Antibody variants against the calponin-homology domain of dystrophin

The antibody Fv covered a largely helical surface on the calponin-homology domain of human dystrophin. This surface brought together residues from both ends of the domain's sequence, combining aromatic and aliphatic side chains with several polar ones. All structures and binding outcomes described here were computed, not measured in a laboratory.

Target sequence: DVQKKTFTKWVNAQFSKFGKQHIENLFSDLQDGRRLLDLLEGLTGQKLPKEKGSTRVHALNNVNKALRVLQNNNVDLVNIGSTDIVDGNHKLTLGLIWNIILHWQ

Starting antibody: VH: EVQLVQSGAEVKKPGASVKVSCKASGYDFVMYPIHWVRQAPGQGLEWIGYIKPVFDTKTYARKFQGRVTMTADTSTSTVYMELSSLRSEDTAVYYCARTRIPRYNDLGYWGQGTLVTVSS VL: DVQVTQSPSSLSASVGDRVTITCRSSQSLKDSSGKNLLSWYLHKPGKAPQLLIYEASNRASGVPDRFSGSGSGTDFTLTISSLQPEDFATYYCQQTLKTPLTFGQGTKVEIK

This is the structural model for those sequences.
């Protein structure tokens, strides 16, 4: 609860800097990987194209791309897989965002 | 501006406990660890431990394990350090300090210090 | 535990002098990213410590450029290029790699 509020605030502060819309629910709004790619695009300066469709496979592909970018930037992702994010796993979604915060804050 | 404001000086007898508060302002309290460091008269700085409010995790120096407890109250942005079974050698100025950034342990912001005197 | 040892324990100097303080660690302070996790603090009686240098060589915000840090691995140096009246204080190094986050014993810089 405290982590959800704090991490959402941090993500939205980044989105404000990048001129992107805010998210409302950290766990549901990241499931399709699109907002995660938006975040990483702003943080890294890399163009990160999103899948054009909205199926589960498209969401997994978006999240896998995000996880690959994080790994290339030496972010520790032990035990976090794309299915965890797409399924909205609270603990693992929080862990992912915290590792992003630690790297870029 | 980041500020850490500590509770006032304490005088305690051996065997008692003391609880020092550290109220944080000017930043997102949950994101940064708070460390505690003390300095006894005529001595150098001594690290006691830290608390990471984000997951409520604590690490204490072995010397203090079993006698120190750190807690965080996110609703008031306040960290507490309680030291029990006080001895005269626990007489010191106790500082809370926040890290410069969340990832590393260098201490960029410090409270004003709290003198704890343990005397019979 | 990682130990750090400062030298000298004290020194006397005049305004304008170049001052050098060393800190030696019992283990390398280099982390997995290659950063040397050693910090330097200034401490005056009645005041809180002040961070001067982090990651061995980076000046903290607001710290004058007469303060510089150098070194790698186990050997580190704080240099004050031209000592000012406000620099008479006790200086501490701290290893920030592994808990417990140990401080050096301090170096008191006194007016000659």
């Amino acid at each position: 609860d405290v982590q959800k509020k704090t991490f959402t605030k941090w993500v939205n502060a980044q989105f404000s800097k990048f001129g992107k819309q805010h998210i409302e629910n950290l766990f549901s709004d990241l499931q399709d990987g699109r907002r995660l790619l938006d975040l990483l695009e702003g943080l890294t300066g890399q163009k990160l194209p999103k899948e054009k469709g909205s199926t589960r496979v498209h969401a997994l592909n978006n999240v896998n791309k995000a996880l690959r970018v994080l790994q290339n930037n030496n972010v520790d992702l032990v035990n976090i897989g794309s299915t965890d994010i797409v399924d909205g796993n609270h603990k693992l979604t929080l862990g992912l965002i915290w590792n992003i915060i630690l790297h870029w804050q | 501006e980041v500020q850490l404001v500590q509770s006032g000086a304490e005088v305690k007898k051996p065997g008692a406990s003391v609880k020092v508060s550290c109220k944080a302002s000017g930043y997102d309290f949950v994101m940064y660890p708070i460390h505690w460091v003390r300095q006894a008269p005529g001595q150098g700085l001594e690290w006691i431990g830290y608390i990471k409010p984000v997951f409520d995790t604590k690490t204490y120096a072995r010397k203090f394990q079993g006698r120190v407890t750190m807690t965080a109250d996110t609703s008031t942005s306040t960290v507490y350090m309680e030291l029990s079974s006080l001895r005269s050698e626990d007489t010191a100025v106790y500082y809370c300090a926040r890290t410069r950034i969340p990832r590393y342990n260098d201490l960029g912001y410090w409270g004003q210090g709290t003198l704890v005197t343990v005397s019979s | 535990d990682v130990q750090v040892t400062q030298s000298p324990s004290s020194l006397s100097a005049s305004v304008g002098d170049r001052v050098t303080i060393t800190c030696r660690s019992s283990q390398s302070l280099k982390d997995s990213s290659g950063k040397n996790l050693l910090s330097w603090y200034l401490h005056k009686p009645g005041k809180a410590p002040q961070l001067l240098i982090y990651e061995a060589s980076n000046r903290a915000s607001g710290v004058p450029d007469r303060f510089s840090g150098s070194g790698s691995g186990t050997d580190f140096t704080l240099t004050i290029s031209s000592l000012q009246p406000e620099d008479f204080a006790t200086y501490y190094c701290q290893q920030t790699l592994k808990t417990p986050l140990t401080f050096g014993q301090g170096t008191k810089v006194e007016i000659k």

Residues were numbered sequentially along each chain, not by an antibody scheme. In heavy-chain CDR-H1, Val30 lay against target Val2 and Thr6, Met31 against target Thr6, Trp10 and Gln105, and Tyr32 hydrogen-bonded to that glutamine. In CDR-H2, Val54 and Phe55 met target Gln3, Phe7 and Trp98. In CDR-H3, Pro102 rested on target Gln105 and Arg103 on target Leu102. Each trial was made from, and compared with, the best design so far, called the parent.

Trial 1 combined heavy-chain I101T with light-chain L37Y, and the predicted affinity class was unaltered. Heavy-chain residue 101 only grazed target Gln105 as either isoleucine or threonine, and neither light-chain residue made steady contact with the target. Both positions appeared peripheral, and the parent was kept.

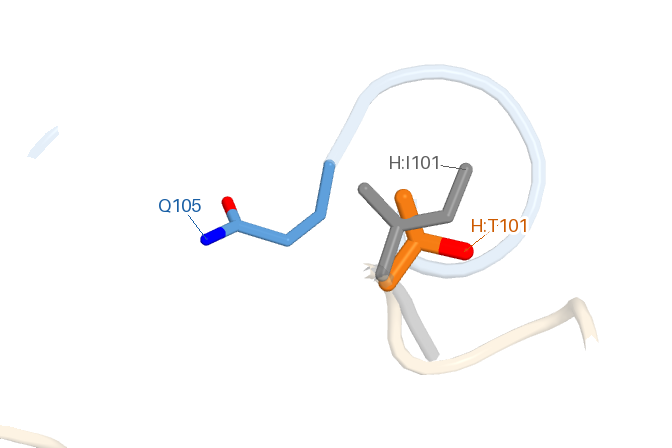
Heavy-chain I101T near target Gln105, with the old side chain gray, the new one orange and target residues blue, as in all close-ups. Throughout, dashed lines are the polar contacts of just the one model drawn; only those that persist from model to model count as bonds in the text.

As for heavy-chain D28Q in trial 2, the antibody was predicted to bind about as well as before. The longer glutamine settled against target Thr6 and Lys9, which aspartate had only brushed. Heavy-chain Met31 and Thr74 gained contacts with target Trp98 and Val2, respectively, but heavy-chain Tyr32 lost its hydrogen bond. These changes may have offset one another, and the replacement was not retained.

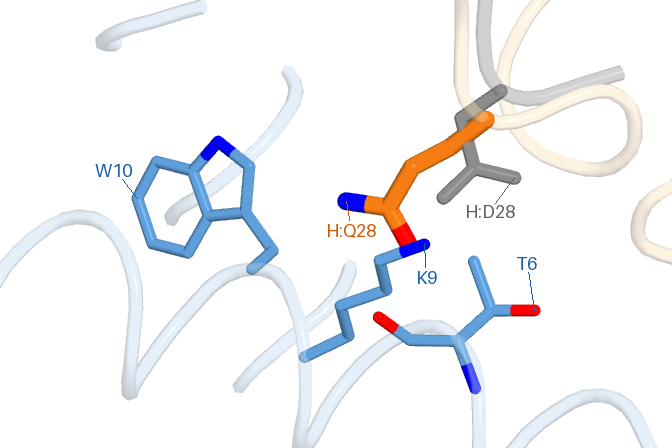
Heavy-chain D28Q with target Thr6, Lys9 and Trp10.

In trial 3, heavy-chain V54F and P102Y seemed to hurt predicted binding severely. Valine had fitted against target Phe7 and Trp98 while hydrogen-bonding to Gln3 through the backbone, and proline had met target Gln105. The variant could not be placed reliably on the target. The larger rings may have crowded the interface, but neither was tested alone.

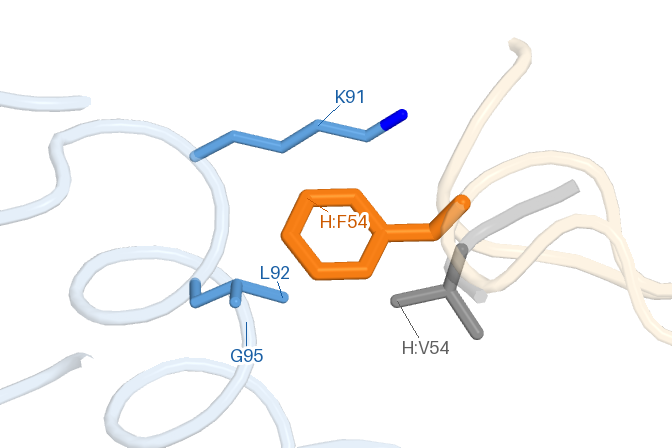
Heavy-chain V54F with target Lys91, Leu92 and Gly95, the parent overlaid on the variant's pose.

For heavy-chain I101L and P102M in trial 4, predicted affinity was heavily compromised. Leucine lost isoleucine's faint contact with target Gln105, while methionine kept proline's contact there and added target Ile101. Heavy-chain Met31 exchanged target Gln105 for Trp98, and the heavy-chain Tyr32 hydrogen bond disappeared. Removing the rigid proline may have reshaped the loop, although the pair's effects were not separated.

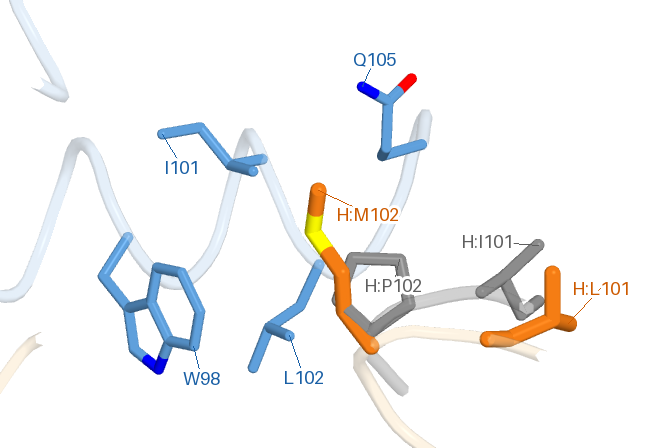
Heavy-chain I101L and P102M with target Trp98, Ile101, Leu102 and Gln105.

With heavy-chain V30S and F55I in trial 5, the antibody ended up with far worse predicted binding. No dependable pose replaced the contacts of valine with target Val2 and Thr6, or of phenylalanine with target Gln3, Phe7 and Trp98. Both replacements removed nonpolar surface, a plausible cause.

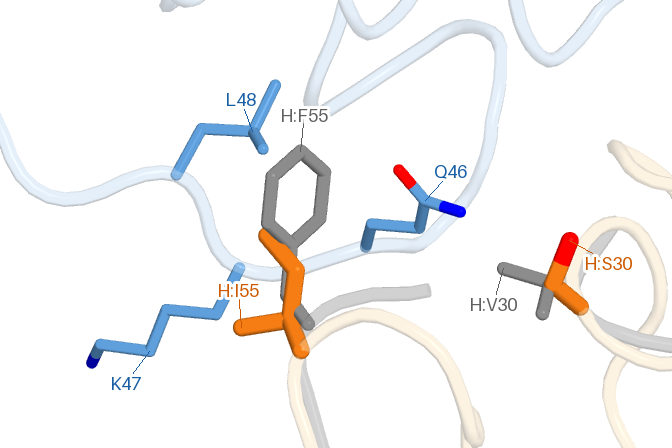
Heavy-chain V30S and F55I with target Gln46, Lys47 and Leu48, the parent overlaid on the variant's pose.

Trial 6 paired heavy-chain Y32S with F55I and appeared to weaken modelled binding greatly. It removed both the tyrosine bonded to target Gln105 and the ring lying against target Phe7 and Trp98. The resulting pose was uncertain, and either loss could have been responsible.

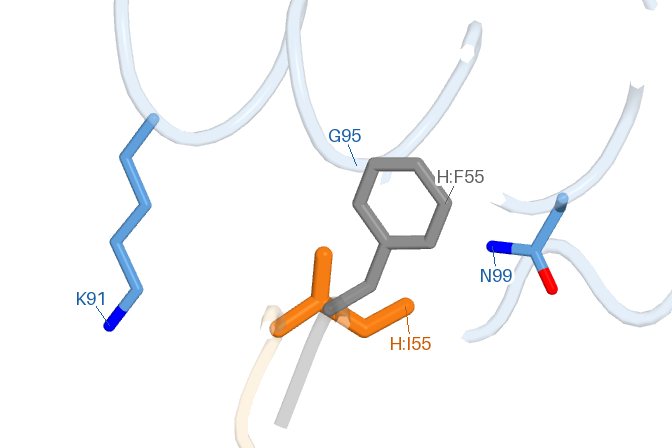
Heavy-chain F55I with target Lys91, Gly95 and Asn99, the parent overlaid on the variant's pose.

For heavy-chain M31W and F55N in trial 7, the expected affinity class fell sharply. A bulky ring replaced the flexible methionine beside target Thr6 and Trp10, and a small amide replaced the ring facing target Phe7 and Trp98. Crowding and lost hydrophobic contact were both possible, but no reliable pose emerged to distinguish them.

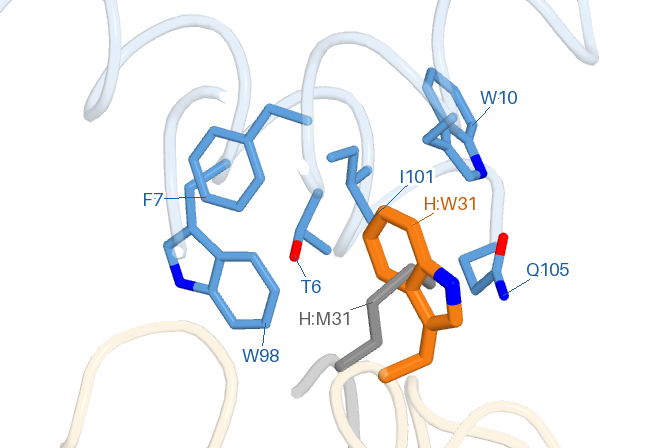
Heavy-chain M31W with target Thr6, Phe7, Trp10, Trp98, Ile101 and Gln105.

As for heavy-chain V30Y in trial 8, the antibody was predicted to bind far worse. This single replacement was enough to leave the pose unresolved, suggesting that the space valine occupied against target Val2 and Thr6 could not accommodate a large aromatic ring.

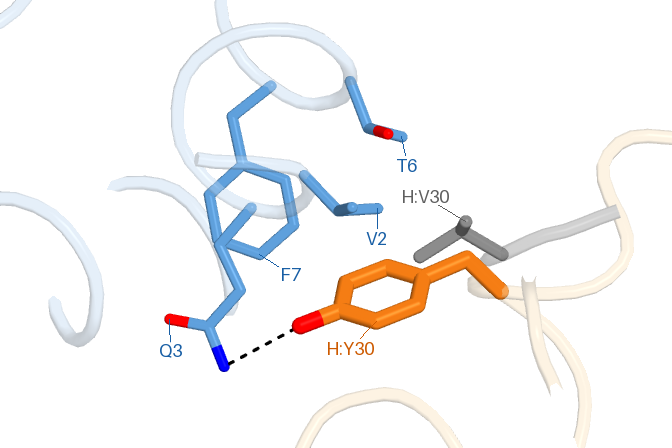
Heavy-chain V30Y with target Val2, Gln3, Thr6 and Phe7.

In trial 9, heavy-chain V30S and M31H seemed very damaging to predicted binding. Two neighbouring nonpolar side chains that had covered target Thr6 and its surroundings became polar, and the antibody had no well-defined placement. This stretch of CDR-H1 probably depended on hydrophobic packing, though each position's share was unknown.

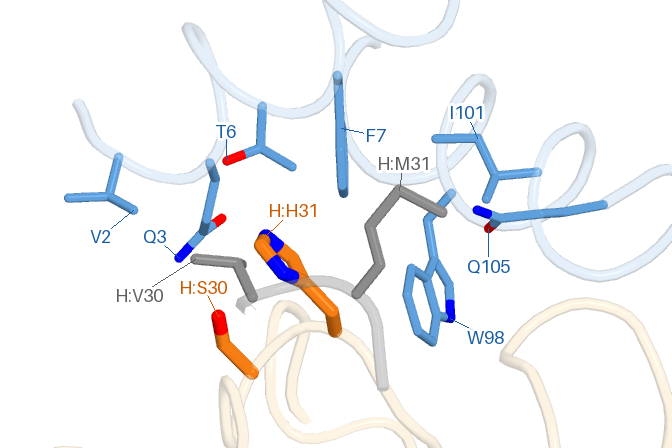
Heavy-chain V30S and M31H with target Val2, Gln3, Thr6, Phe7, Trp98, Ile101 and Gln105.

For heavy-chain R103F in trial 10, computed affinity was severely compromised. Arginine had lain against target Leu102, whereas phenylalanine gave no trustworthy pose. A ring might seem a good partner for leucine, but this position may have needed flexibility or charge. The starting antibody remained the parent.

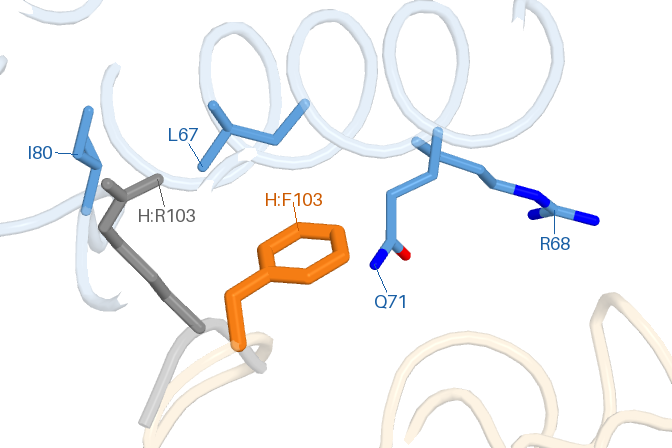
Heavy-chain R103F with target Leu67, Arg68, Gln71 and Ile80, the parent overlaid on the variant's pose.

With heavy-chain M31L and F55W in trial 11, the antibody ended up with better predicted binding. Leucine kept methionine's contact with target Thr6 and traded target Trp10 and Gln105 for Ile101. Tryptophan met target Gln3, Phe7 and Trp98 as phenylalanine had, but with a broader ring. Either could have improved the hydrophobic fit, and both entered the new parent.

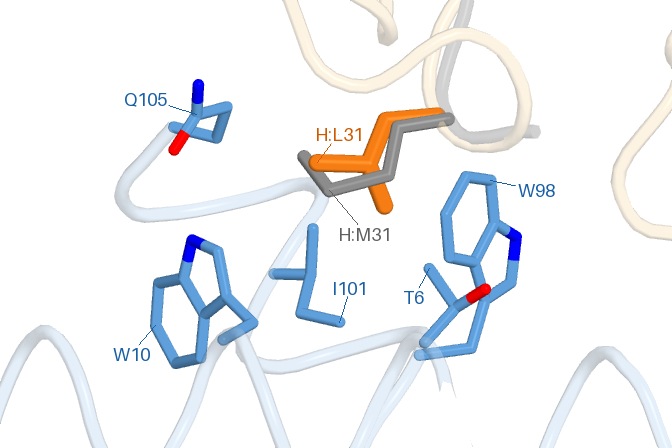
Heavy-chain M31L with target Thr6, Trp10, Trp98, Ile101 and Gln105.

In trial 12, heavy-chain D28E seemed to help modelled binding. Aspartate had scarcely reached target Thr6 and Lys9, whereas glutamate, one methylene longer, lay against Lys9 and formed a salt bridge with it. Since the similarly sized glutamine had brought no gain in the earlier parent, the benefit probably required both reach and negative charge. Glutamate was carried forward.

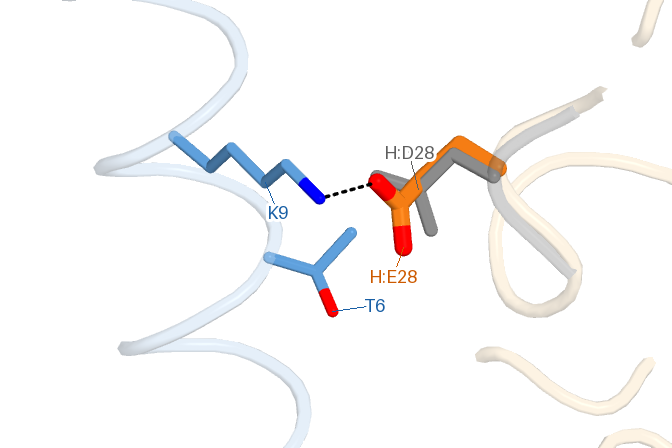
Heavy-chain D28E with target Thr6 and Lys9.

For heavy-chain R103K in trial 13, the predicted affinity class was unchanged. In this parent, arginine only skimmed target Leu102 and His103, while lysine sat more fully against Leu102. One long, positively charged side chain apparently could stand in for the other, and the parent was kept.

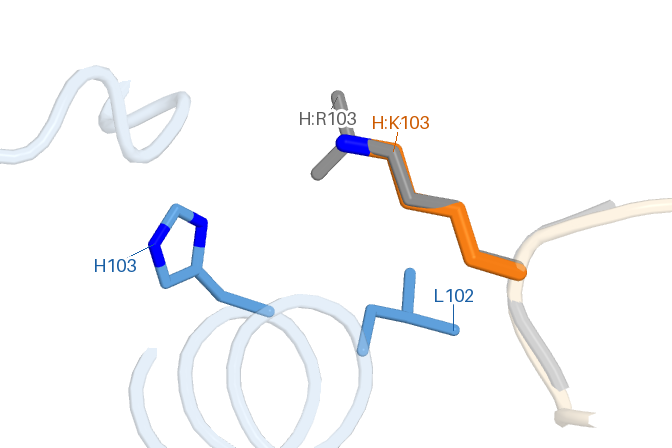
Heavy-chain R103K with target Leu102 and His103.

As for heavy-chain E28F and R103S in trial 14, the antibody was expected to bind far worse. The pair removed the acidic partner of target Lys9 and the long basic side chain near target Leu102, and no credible pose remained. Either loss may have contributed.

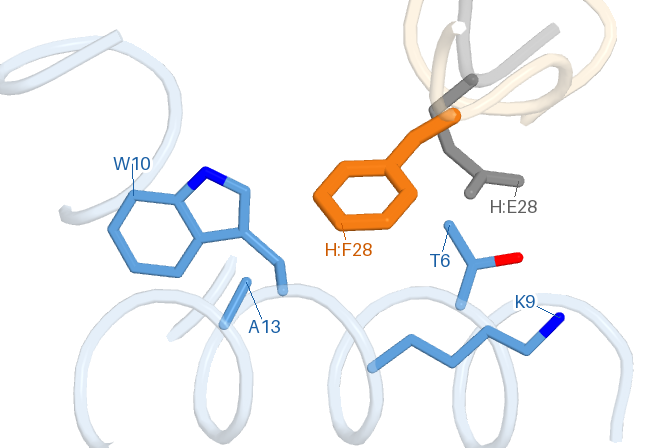
Heavy-chain E28F with target Thr6, Lys9, Trp10 and Ala13.

In trial 15, heavy-chain Y32T appeared to hurt predicted binding greatly. Threonine lost the hydrogen bond to target Gln105 and made no lasting contact, although heavy-chain Leu31 gained target Phe7 and heavy-chain Arg103 hydrogen-bonded to target His103. Because the Gln105 bond had vanished without net cost in trial 2, the tyrosine ring itself may also have mattered, perhaps by supporting the loops.

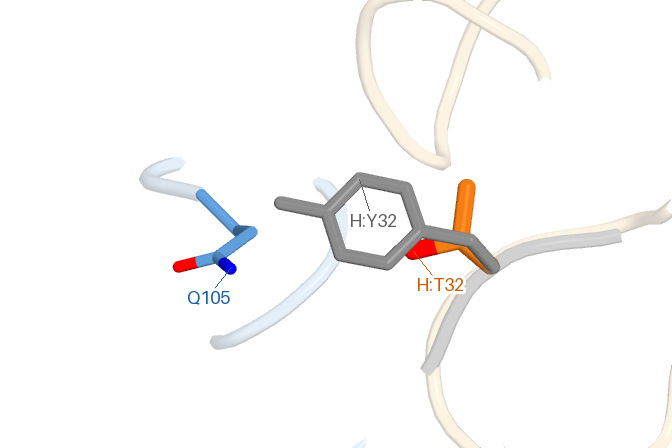
Heavy-chain Y32T with target Gln105.

For heavy-chain P102S in trial 16, predicted affinity was much reduced. Proline had rested on target Gln105, but serine only brushed it and target Leu102. Heavy-chain Leu31 and Trp55 gained contacts with target Trp98 and Leu94, respectively, and heavy-chain Arg103 hydrogen-bonded to the target Leu102 backbone. The contacts alone did not explain so large a drop. A role for proline in holding the loop's shape would fit both this result and trial 4.

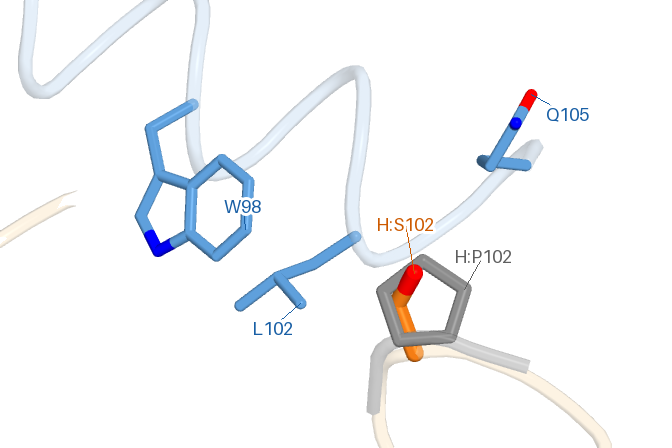
Heavy-chain P102S with target Trp98, Leu102 and Gln105.

With heavy-chain V30I and R103K in trial 17, the antibody ended up with slightly better predicted binding. Isoleucine kept valine's contacts with target Val2 and Thr6 and added Gln3. Lysine grazed target Leu102, where arginine had also grazed His103. As R103K alone had been neutral, the small gain probably came from isoleucine's extra carbon filling space against the helix. Both replacements were carried forward.

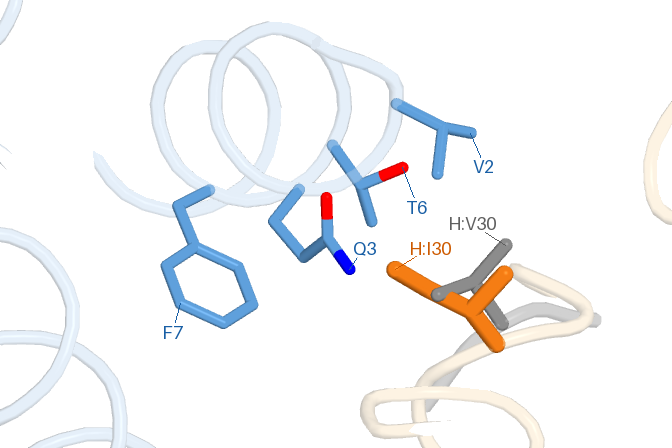
Heavy-chain V30I with target Val2, Gln3, Thr6 and Phe7.

In trial 18, heavy-chain V54W and W55N seemed to damage computed binding severely. Both original residues had engaged target Gln3, Phe7 and Trp98, and the variant could not be positioned with confidence. A large ring at heavy-chain position 54 apparently did not substitute for one at 55, although the replacements were not separated. The parent was kept.

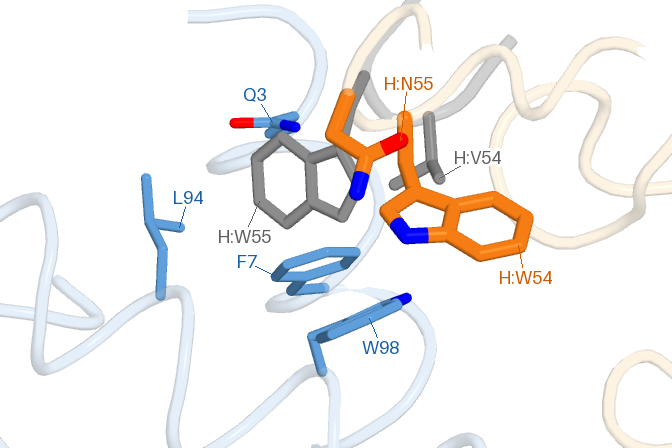
Heavy-chain V54W and W55N with target Gln3, Phe7, Leu94 and Trp98.

The best design overall came from trial 17 and carried heavy-chain D28E, V30I, M31L, F55W and R103K, with the light chain unchanged. Its interface was modelled with confidence, and it was predicted to bind far better than the starting antibody.

Final antibody: VH: EVQLVQSGAEVKKPGASVKVSCKASGYEFILYPIHWVRQAPGQGLEWIGYIKPVWDTKTYARKFQGRVTMTADTSTSTVYMELSSLRSEDTAVYYCARTRIPKYNDLGYWGQGTLVTVSS VL: DVQVTQSPSSLSASVGDRVTITCRSSQSLKDSSGKNLLSWYLHKPGKAPQLLIYEASNRASGVPDRFSGSGSGTDFTLTISSLQPEDFATYYCQQTLKTPLTFGQGTKVEIK

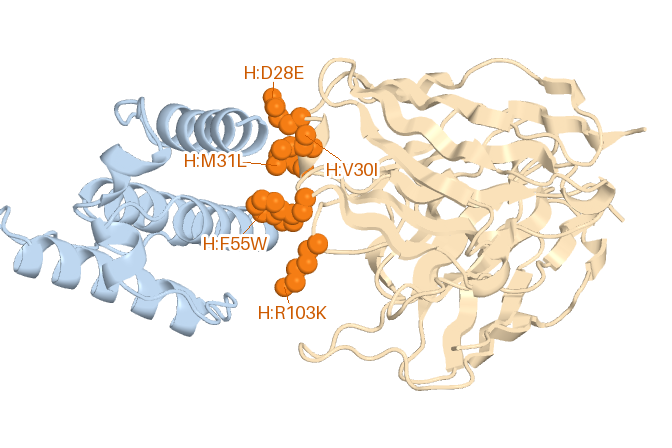
The final complex, with the target pale blue, the antibody pale orange and side chains that differ from the start as orange spheres.

Against this surface, the predictions favored an interface carried by the heavy chain. At heavy-chain positions 54 and 55, they favored a compact valine beside a large aromatic residue, covering target Gln3, Phe7 and Trp98. In CDR-H1, they favored glutamate at 28 to reach target Lys9, a branched aliphatic residue at 30 against target Val2 and Thr6, and a medium-sized nonpolar residue at 31, where leucine helped in combination with heavy-chain Trp55. They also favored keeping heavy-chain Tyr32 and Pro102 beside target Gln105, and arginine or lysine at heavy-chain position 103. Single heavy-chain replacements argued against aromatic rings at 30 or 103 and small polar residues at 32 or 102. Paired replacements argued, less directly, against bulky rings at 54 and against losing the ring at 55.